Student: A glutamine sits on one helix of this site, near an alanine-rich stretch of another. The target is a YfeK family protein: MFNVIRISMMKRNALLFLLCTLFATPLLAKLNAHEEARIAAMLSALGEKKDLTFIRNGSSHNSEEAVSHLQLKLSKTRNRLDSAEQFIDNVASTSSVSGKPYLVRVDGKEETAQVFLHQLIAETDKTVKP

The starting binder is a nanobody, numbered sequentially along its chain: QLQLVESGGGLVQAGGSLRLSCTASGSTDLMGWFRQGPGKEREFVAYIYIKTGGPSYADSVKGRFTISRDNAKNTLYLQMNSLKSEDTAVYYCAAIGLRPRFELVWGKGTRVTVSS

Predicted structure:
Amino acid sequence: MFNVIRISMMKRNALLFLLCTLFATPLLAKLNAHEEARIAAMLSALGEKKDLTFIRNGSSHNSEEAVSHLQLKLSKTRNRLDSAEQFIDNVASTSSVSGKPYLVRVDGKEETAQVFLHQLIAETDKTVKP
Amino acid sequence: QLQLVESGGGLVQAGGSLRLSCTASGSTDLMGWFRQGPGKEREFVAYIYIKTGGPSYADSVKGRFTISRDNAKNTLYLQMNSLKSEDTAVYYCAAIGLRPRFELVWGKGTRVTVSS
Repeated sequence: MFNVIRISMMKRNALLFLLCTLFATPLLAKLNAHEEARIAAMLSALGEKKDLTFIRNGSSHNSEEAVSHLQLKLSKTRNRLDSAEQFIDNVASTSSVSGKPYLVRVDGKEETAQVFLHQLIAETDKTVKP
Repeated sequence: QLQLVESGGGLVQAGGSLRLSCTASGSTDLMGWFRQGPGKEREFVAYIYIKTGGPSYADSVKGRFTISRDNAKNTLYLQMNSLKSEDTAVYYCAAIGLRPRFELVWGKGTRVTVSS
């Protein structure tokens, strides 16, 4: 009785430890092809917003400048990301220097870049197949 | 109905070079290359924005591959230098059309085999 219980508890603890290491291993931050395509489509759609003003650190930028800036940030961070949502939330939404949120103004309406980009990727996801 | 036609794949020895081409049948905003090696998931290689930005590369190909485009020919190129056996894959062209819905389109792929 005791030996069977001991062995079972040891195997469960080893299984839990193995499961923890397995889950930690898949956290190698790497965008798969689908997530890269999601980000690319979103940024392409951003660049087509002709009346968009992107506001970072108090400075206004057009949609083309915004795409160029976010593309640069992606190129520096892509190996630390595993999803398009992480890119939006952790990279595209705030200044890494000041910590201040980026803002977007379209048609006289202003919102955070985080809210705007989540809405934008939801639109472009309709055309990006797994 | 944007269509993409790839060409330029083939057999090459390690250390060699190939140039892939992809011709689009219509206007695009973004074009890029993805690849799928034997038994692997499809992975990002490079893309370029037509209007707004320079190229972006996967770390595994930086310094060896160069993406470029000829706007007059509506053609995307991938210059692949210093090829390694790990570069063996089917290479797929991808593009975002300039339609309001921003449809993502894939080519049929071109095979690259790097022999050691």

Tutor: The structures and binding effects are all computed, not measured, and may be mistaken. Each binder mutant is compared with the incumbent, the best design so far.

Student: Does the Thr52Ser, Leu104His mutant show enhanced affinity over the start?

Tutor: No, predicted affinity is greatly diminished. Thr52 touches target Glu64 and Ser68, and Leu104 meets target Val128. The mutant cannot be placed reliably, so contacts cannot explain the loss.

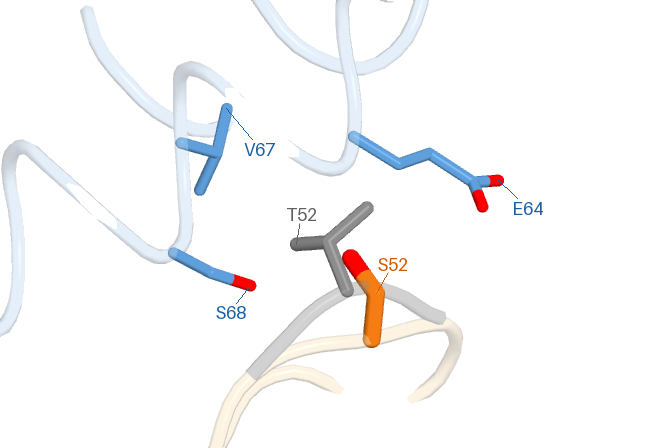
Thr52Ser near target Glu64, Val67 and Ser68, with the old side chain gray, the new orange and target residues blue. Only one of the repeated predictions is pictured each time, with dashes for its possible hydrogen bonds; a bond that most other predictions lack is treated as absent in the text.

Student: Does Thr52Asn strengthen or weaken the complex?

Tutor: Neither, in the prediction. Asparagine keeps target Glu64 and trades a backbone hydrogen bond to Ser68 for contact with Gly47. Threonine stays.

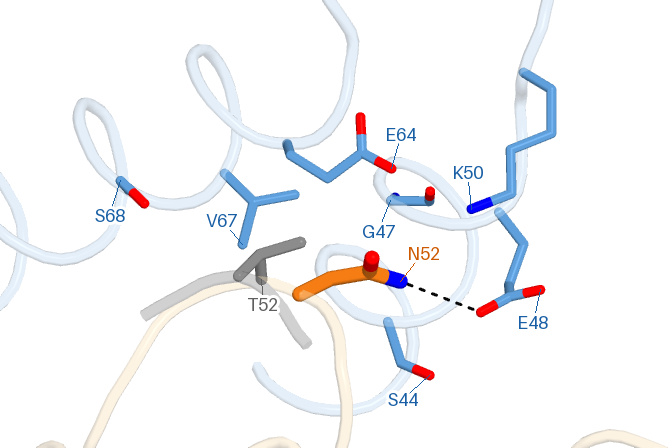
Thr52Asn beside target Gly47, Glu64 and Ser68.

Student: Could Ser56Asp with Ile96Thr give a tighter hold?

Tutor: No, a looser hold is expected. Ser56 hydrogen-bonds to target Arg78, and Ile96 rests against target Ala41 and Ser44. The mutant's placement is uncertain, and neither change can be blamed alone.

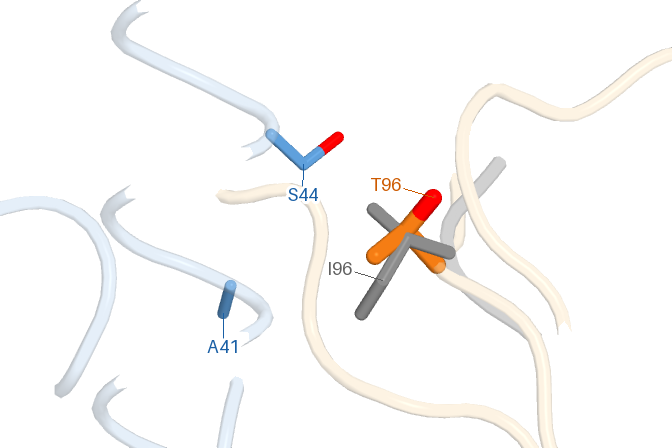
Ile96Thr, laid onto the incumbent's pose, by target Ala41 and Ser44.

Student: If the incumbent acquires Leu104Phe, which way would binding move?

Tutor: Sharply upward, the prediction says, so this becomes the incumbent. Leucine touches only target Val128; phenylalanine adds Ala37 and a backbone-to-backbone hydrogen bond with Thr127. Either the wider nonpolar contact or the better-seated backbone could be responsible.

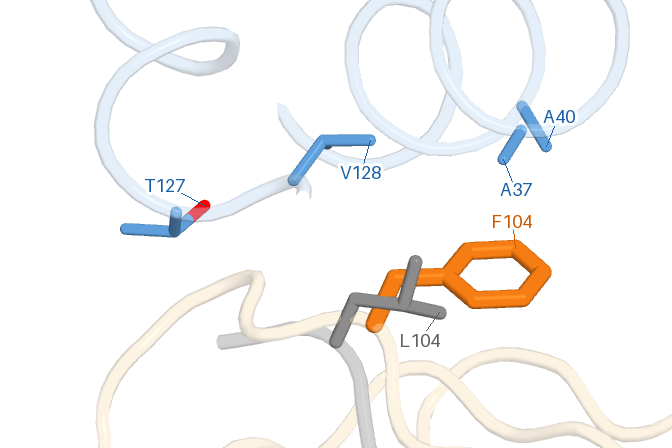
Leu104Phe among target Ala37, Thr127 and Val128.

Student: Tell me what Arg101Lys with Phe104Ile does to affinity.

Tutor: It lowers predicted affinity greatly. Arg101 forms a salt bridge with target Glu48, whereas lysine finds no lasting partner. Ile104 only grazes target Ala37 and Thr127, losing Val128 and the backbone bond. Both losses may contribute.

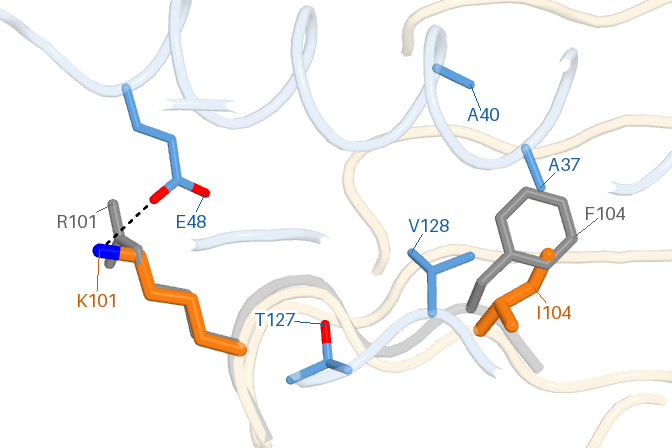
Arg101Lys and Phe104Ile with target Ala37, Glu48, Thr127 and Val128.

Student: Does the Tyr49Phe mutant show enhanced affinity?

Tutor: Yes, modelled affinity is enhanced, and the change is kept. Removing the hydroxyl gives up a hydrogen bond to the target's Ala40 backbone, but the ring adds Leu43 and Val67 to its contacts with Ser44 and Gln71. This patch seems to prefer a nonpolar occupant.

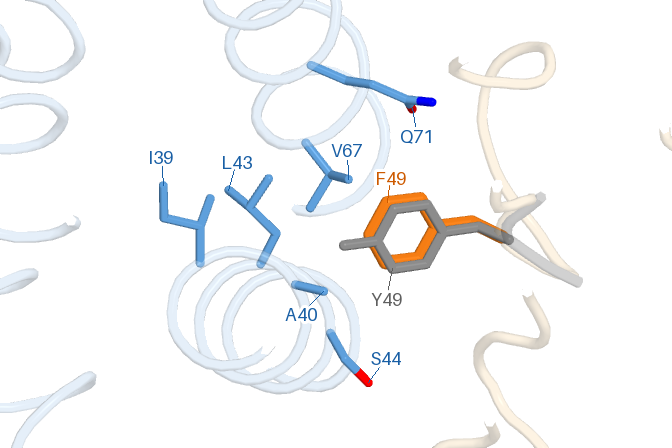
Tyr49Phe amid target Ala40, Leu43, Ser44, Val67 and Gln71.

Student: Do Asp29Asn and Gly54Asn strengthen or weaken the complex?

Tutor: They strengthen it, as computed, and both carry forward. Asp29 bonds to target Ser44 but lies near the like-charged Glu48; neutral Asn29 hydrogen-bonds to that glutamate. Gly54 offers a backbone bond to target Gln71, while Asn54 bonds to target Ser68. Relieved repulsion and the new bonds may share the credit.

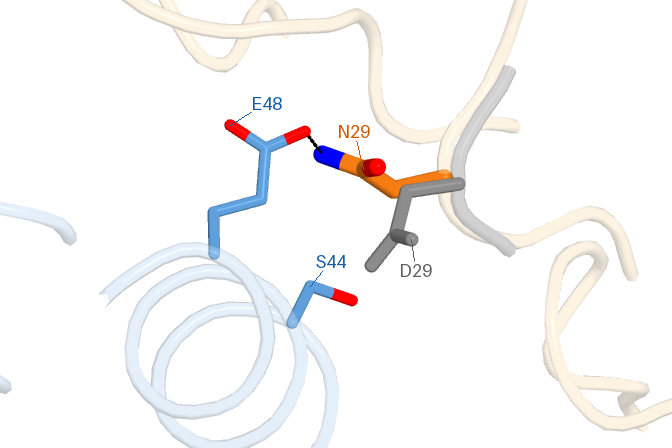
Asp29Asn beside target Ser44 and Glu48.

Student: Could Tyr47Phe with Phe49Ile tighten the hold?

Tutor: Yes, a tighter hold is predicted, making this the incumbent. Position 47 still touches target Ala40, and position 49 keeps Leu43, Ser44, Val67 and Gln71, so their own contacts leave the gain unexplained. Elsewhere, binder Tyr57 gains a backbone bond to target Arg78 and binder Thr52 reaches target Val67, perhaps reflecting a resettled interface.

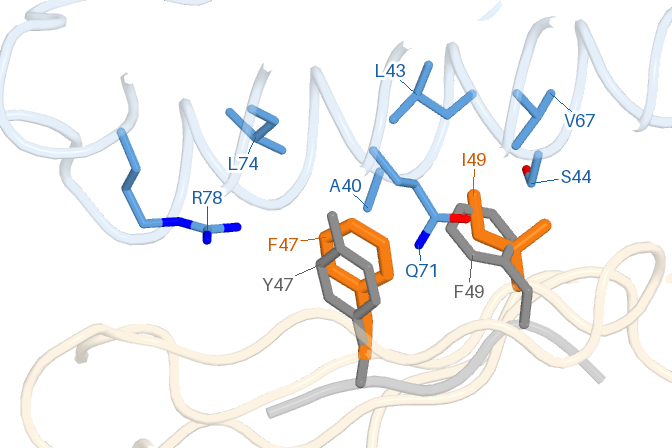
Tyr47Phe and Phe49Ile with target Ala40, Leu43, Val67 and Gln71.

Student: Suppose it acquires Lys51Ser. Where would binding move?

Tutor: Probably nowhere; the prediction stays flat. Lysine leans on target Glu64 and serine on target Gly47, apparently an even trade. Lysine remains.

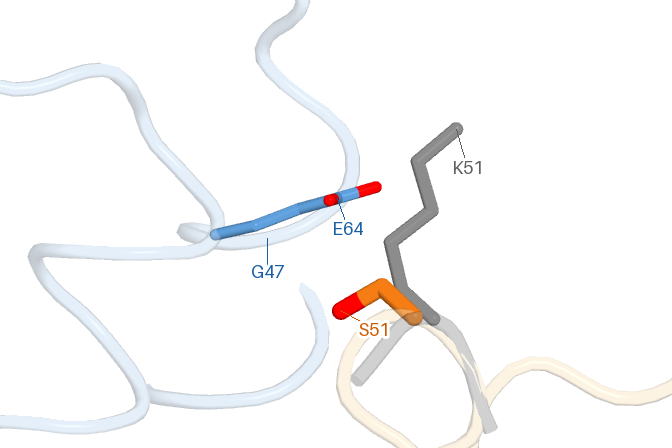
Lys51Ser near target Gly47 and Glu64.

Student: What do Asn29Tyr and Pro55Asn do to affinity?

Tutor: They lower it, by the prediction. Tyr29 lies against target Ser44, Gly47 and Glu48 but lacks asparagine's hydrogen bond. Pro55 only brushes target Gln71, whereas Asn55 makes a backbone bond to it. The binder also loses contacts with target Ala37, Ala40 and Leu43, which may outweigh its additions.

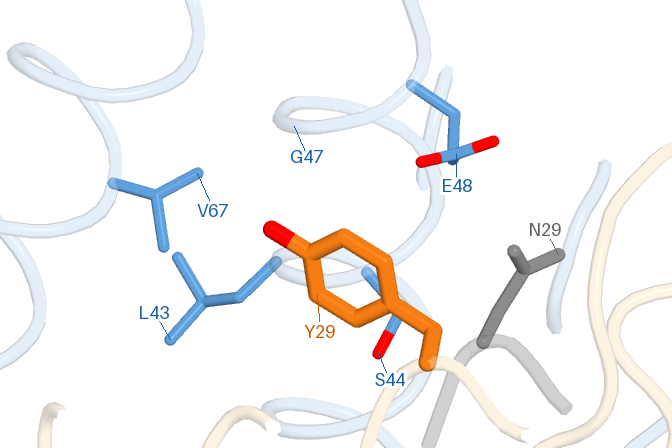
Asn29Tyr by target Ser44, Gly47 and Glu48.

Student: Does the Leu30Gln mutant show enhanced affinity?

Tutor: No, computed affinity is greatly diminished. Leucine rests on target Ala40; glutamine instead hydrogen-bonds to that residue's backbone and to Ser44. Binder Phe34 loses target Ala37, and binder Ile49 loses target Leu43. The new bonds probably cannot repay the disturbed packing and the cost of stripping water from an amide.

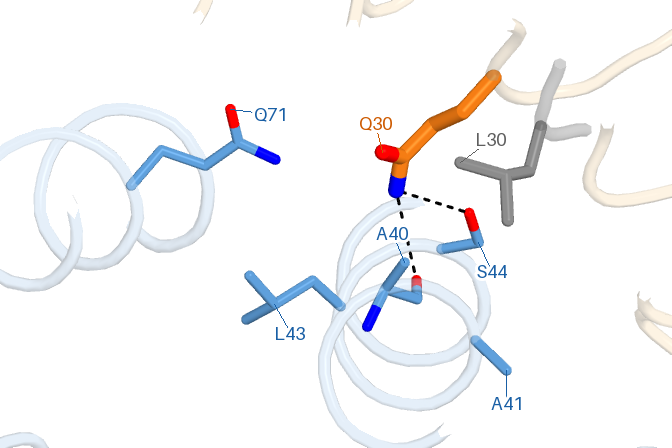
Leu30Gln beside target Ala40, Leu43 and Ser44.

Student: Does Asn54Leu strengthen or weaken the complex?

Tutor: Neither, as modelled, so asparagine stays. Leucine replaces the hydrogen bond to target Ser68 with simple contact, and both residues bond to target Gln71 through their backbone. The Ser68 bond looks dispensable.

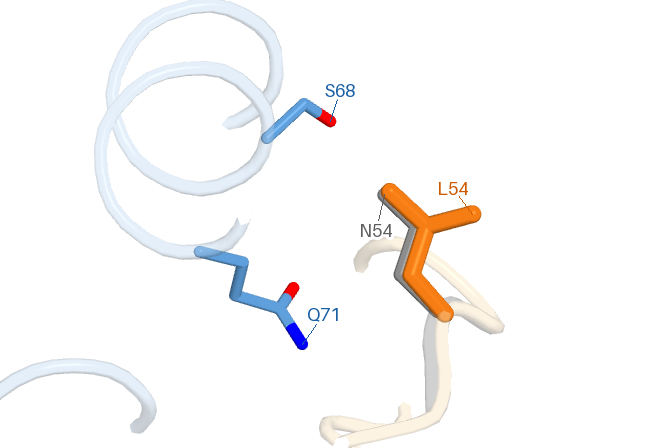
Asn54Leu next to target Ser68 and Gln71.

Student: Could Phe102Glu give a tighter hold?

Tutor: No, the expected hold stays similar, and phenylalanine remains. It touches target Ala45 and Thr124 and makes a backbone bond to Thr127, while glutamate merely skims Thr127. The contacts do not explain why that loss is tolerated.

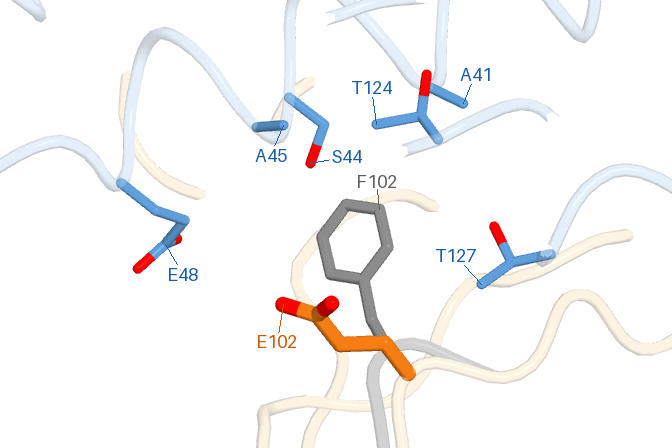
Phe102Glu among target Ala45, Thr124 and Thr127.

Student: With Phe47Tyr and Phe104Leu, which direction would binding take?

Tutor: Probably neither; it is predicted to stay flat, and the incumbent stands. Either ring at position 47 meets target Ala40. Leu104 gives up target Ala37 and Lys129 but keeps Val128 and bonds to the Thr127 backbone.

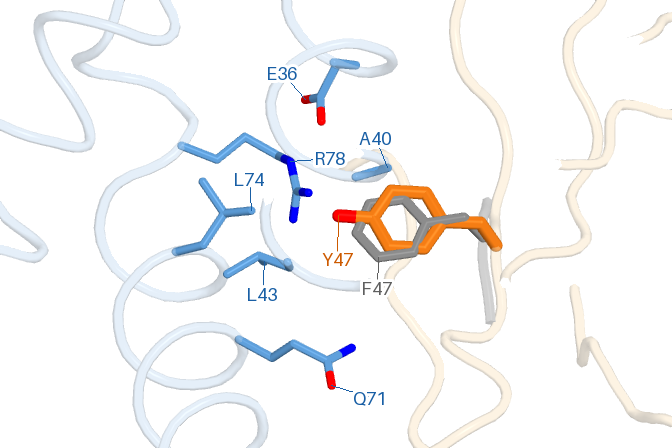
Phe47Tyr near target Ala40, Leu74 and Arg78.

Student: Tell me what Phe104Leu alone does to affinity.

Tutor: It leaves predicted affinity about unchanged, and Phe104 stays. Leucine again loses target Ala37 and Lys129 while holding Val128. Unlike the starting leucine, it makes the backbone bond with target Thr127. That suggests the large earlier gain owes more to backbone seating than to the ring itself, and that the rest of the binder affects what this position needs.

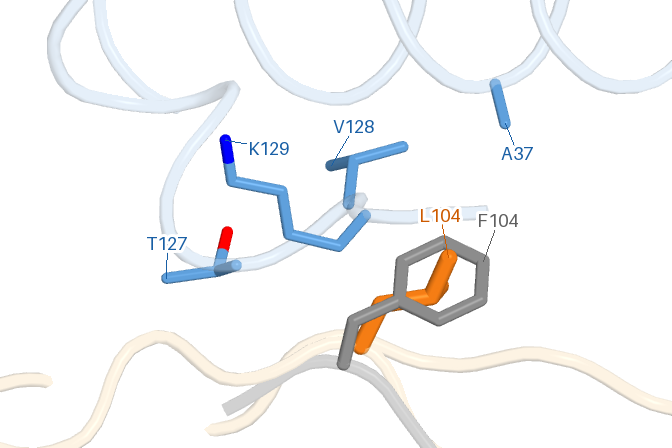
Phe104Leu with target Ala37, Thr127, Val128 and Lys129.

Student: Does the Ile49Tyr, Ser56Gln mutant show enhanced affinity?

Tutor: No, modelled affinity is greatly diminished. Tyr49 keeps only target Gln71, losing Leu43, Ser44 and Val67. Ser56 bonds to target Gln71, while Gln56 bonds to its backbone and to target Arg78. Lost nonpolar packing would agree with the Tyr49Phe result, though these paired changes are not separated.

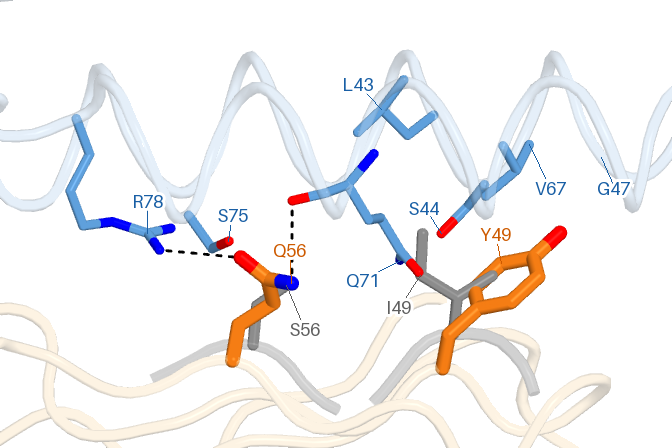
Ile49Tyr and Ser56Gln amid target Leu43, Val67, Gln71 and Arg78.

Student: Which design ranks highest overall?

Tutor: The one carrying Asp29Asn, Tyr47Phe, Tyr49Ile, Gly54Asn and Leu104Phe. It is predicted to bind far better than the start, with a confidently modelled interface: QLQLVESGGGLVQAGGSLRLSCTASGSTNLMGWFRQGPGKEREFVAFIIIKTGNPSYADSVKGRFTISRDNAKNTLYLQMNSLKSEDTAVYYCAAIGLRPRFEFVWGKGTRVTVSS

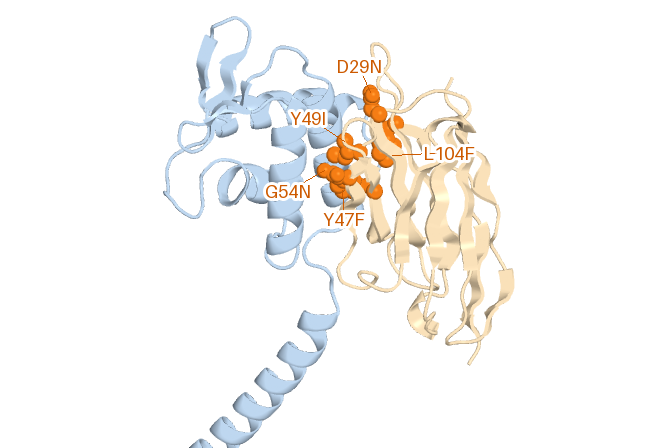
The whole final complex, target pale blue and binder pale orange, with side chains that differ from the start as orange spheres.

Student: So what does this target want from a binder?

Tutor: The predictions favor nonpolar side chains against its helices: isoleucine or phenylalanine at binder position 49, reaching target Leu43 and Val67 beside Gln71, and leucine at position 30, over target Ala40. At position 104 they favor contact with target Val128 from phenylalanine, or from leucine when its backbone pairs with target Thr127. Near target Glu48, they lean toward neutral Asn29 and positive Arg101 on the binder, though that evidence comes from paired changes.

Binder positions 51, 52, 54 and 102 each tolerate the single substitution tried. The predictions argue against glutamine at 30 and tyrosine at 49, and less certainly against histidine or isoleucine at 104. On this surface, an added hydrogen bond seems a poor bargain when it costs nonpolar packing.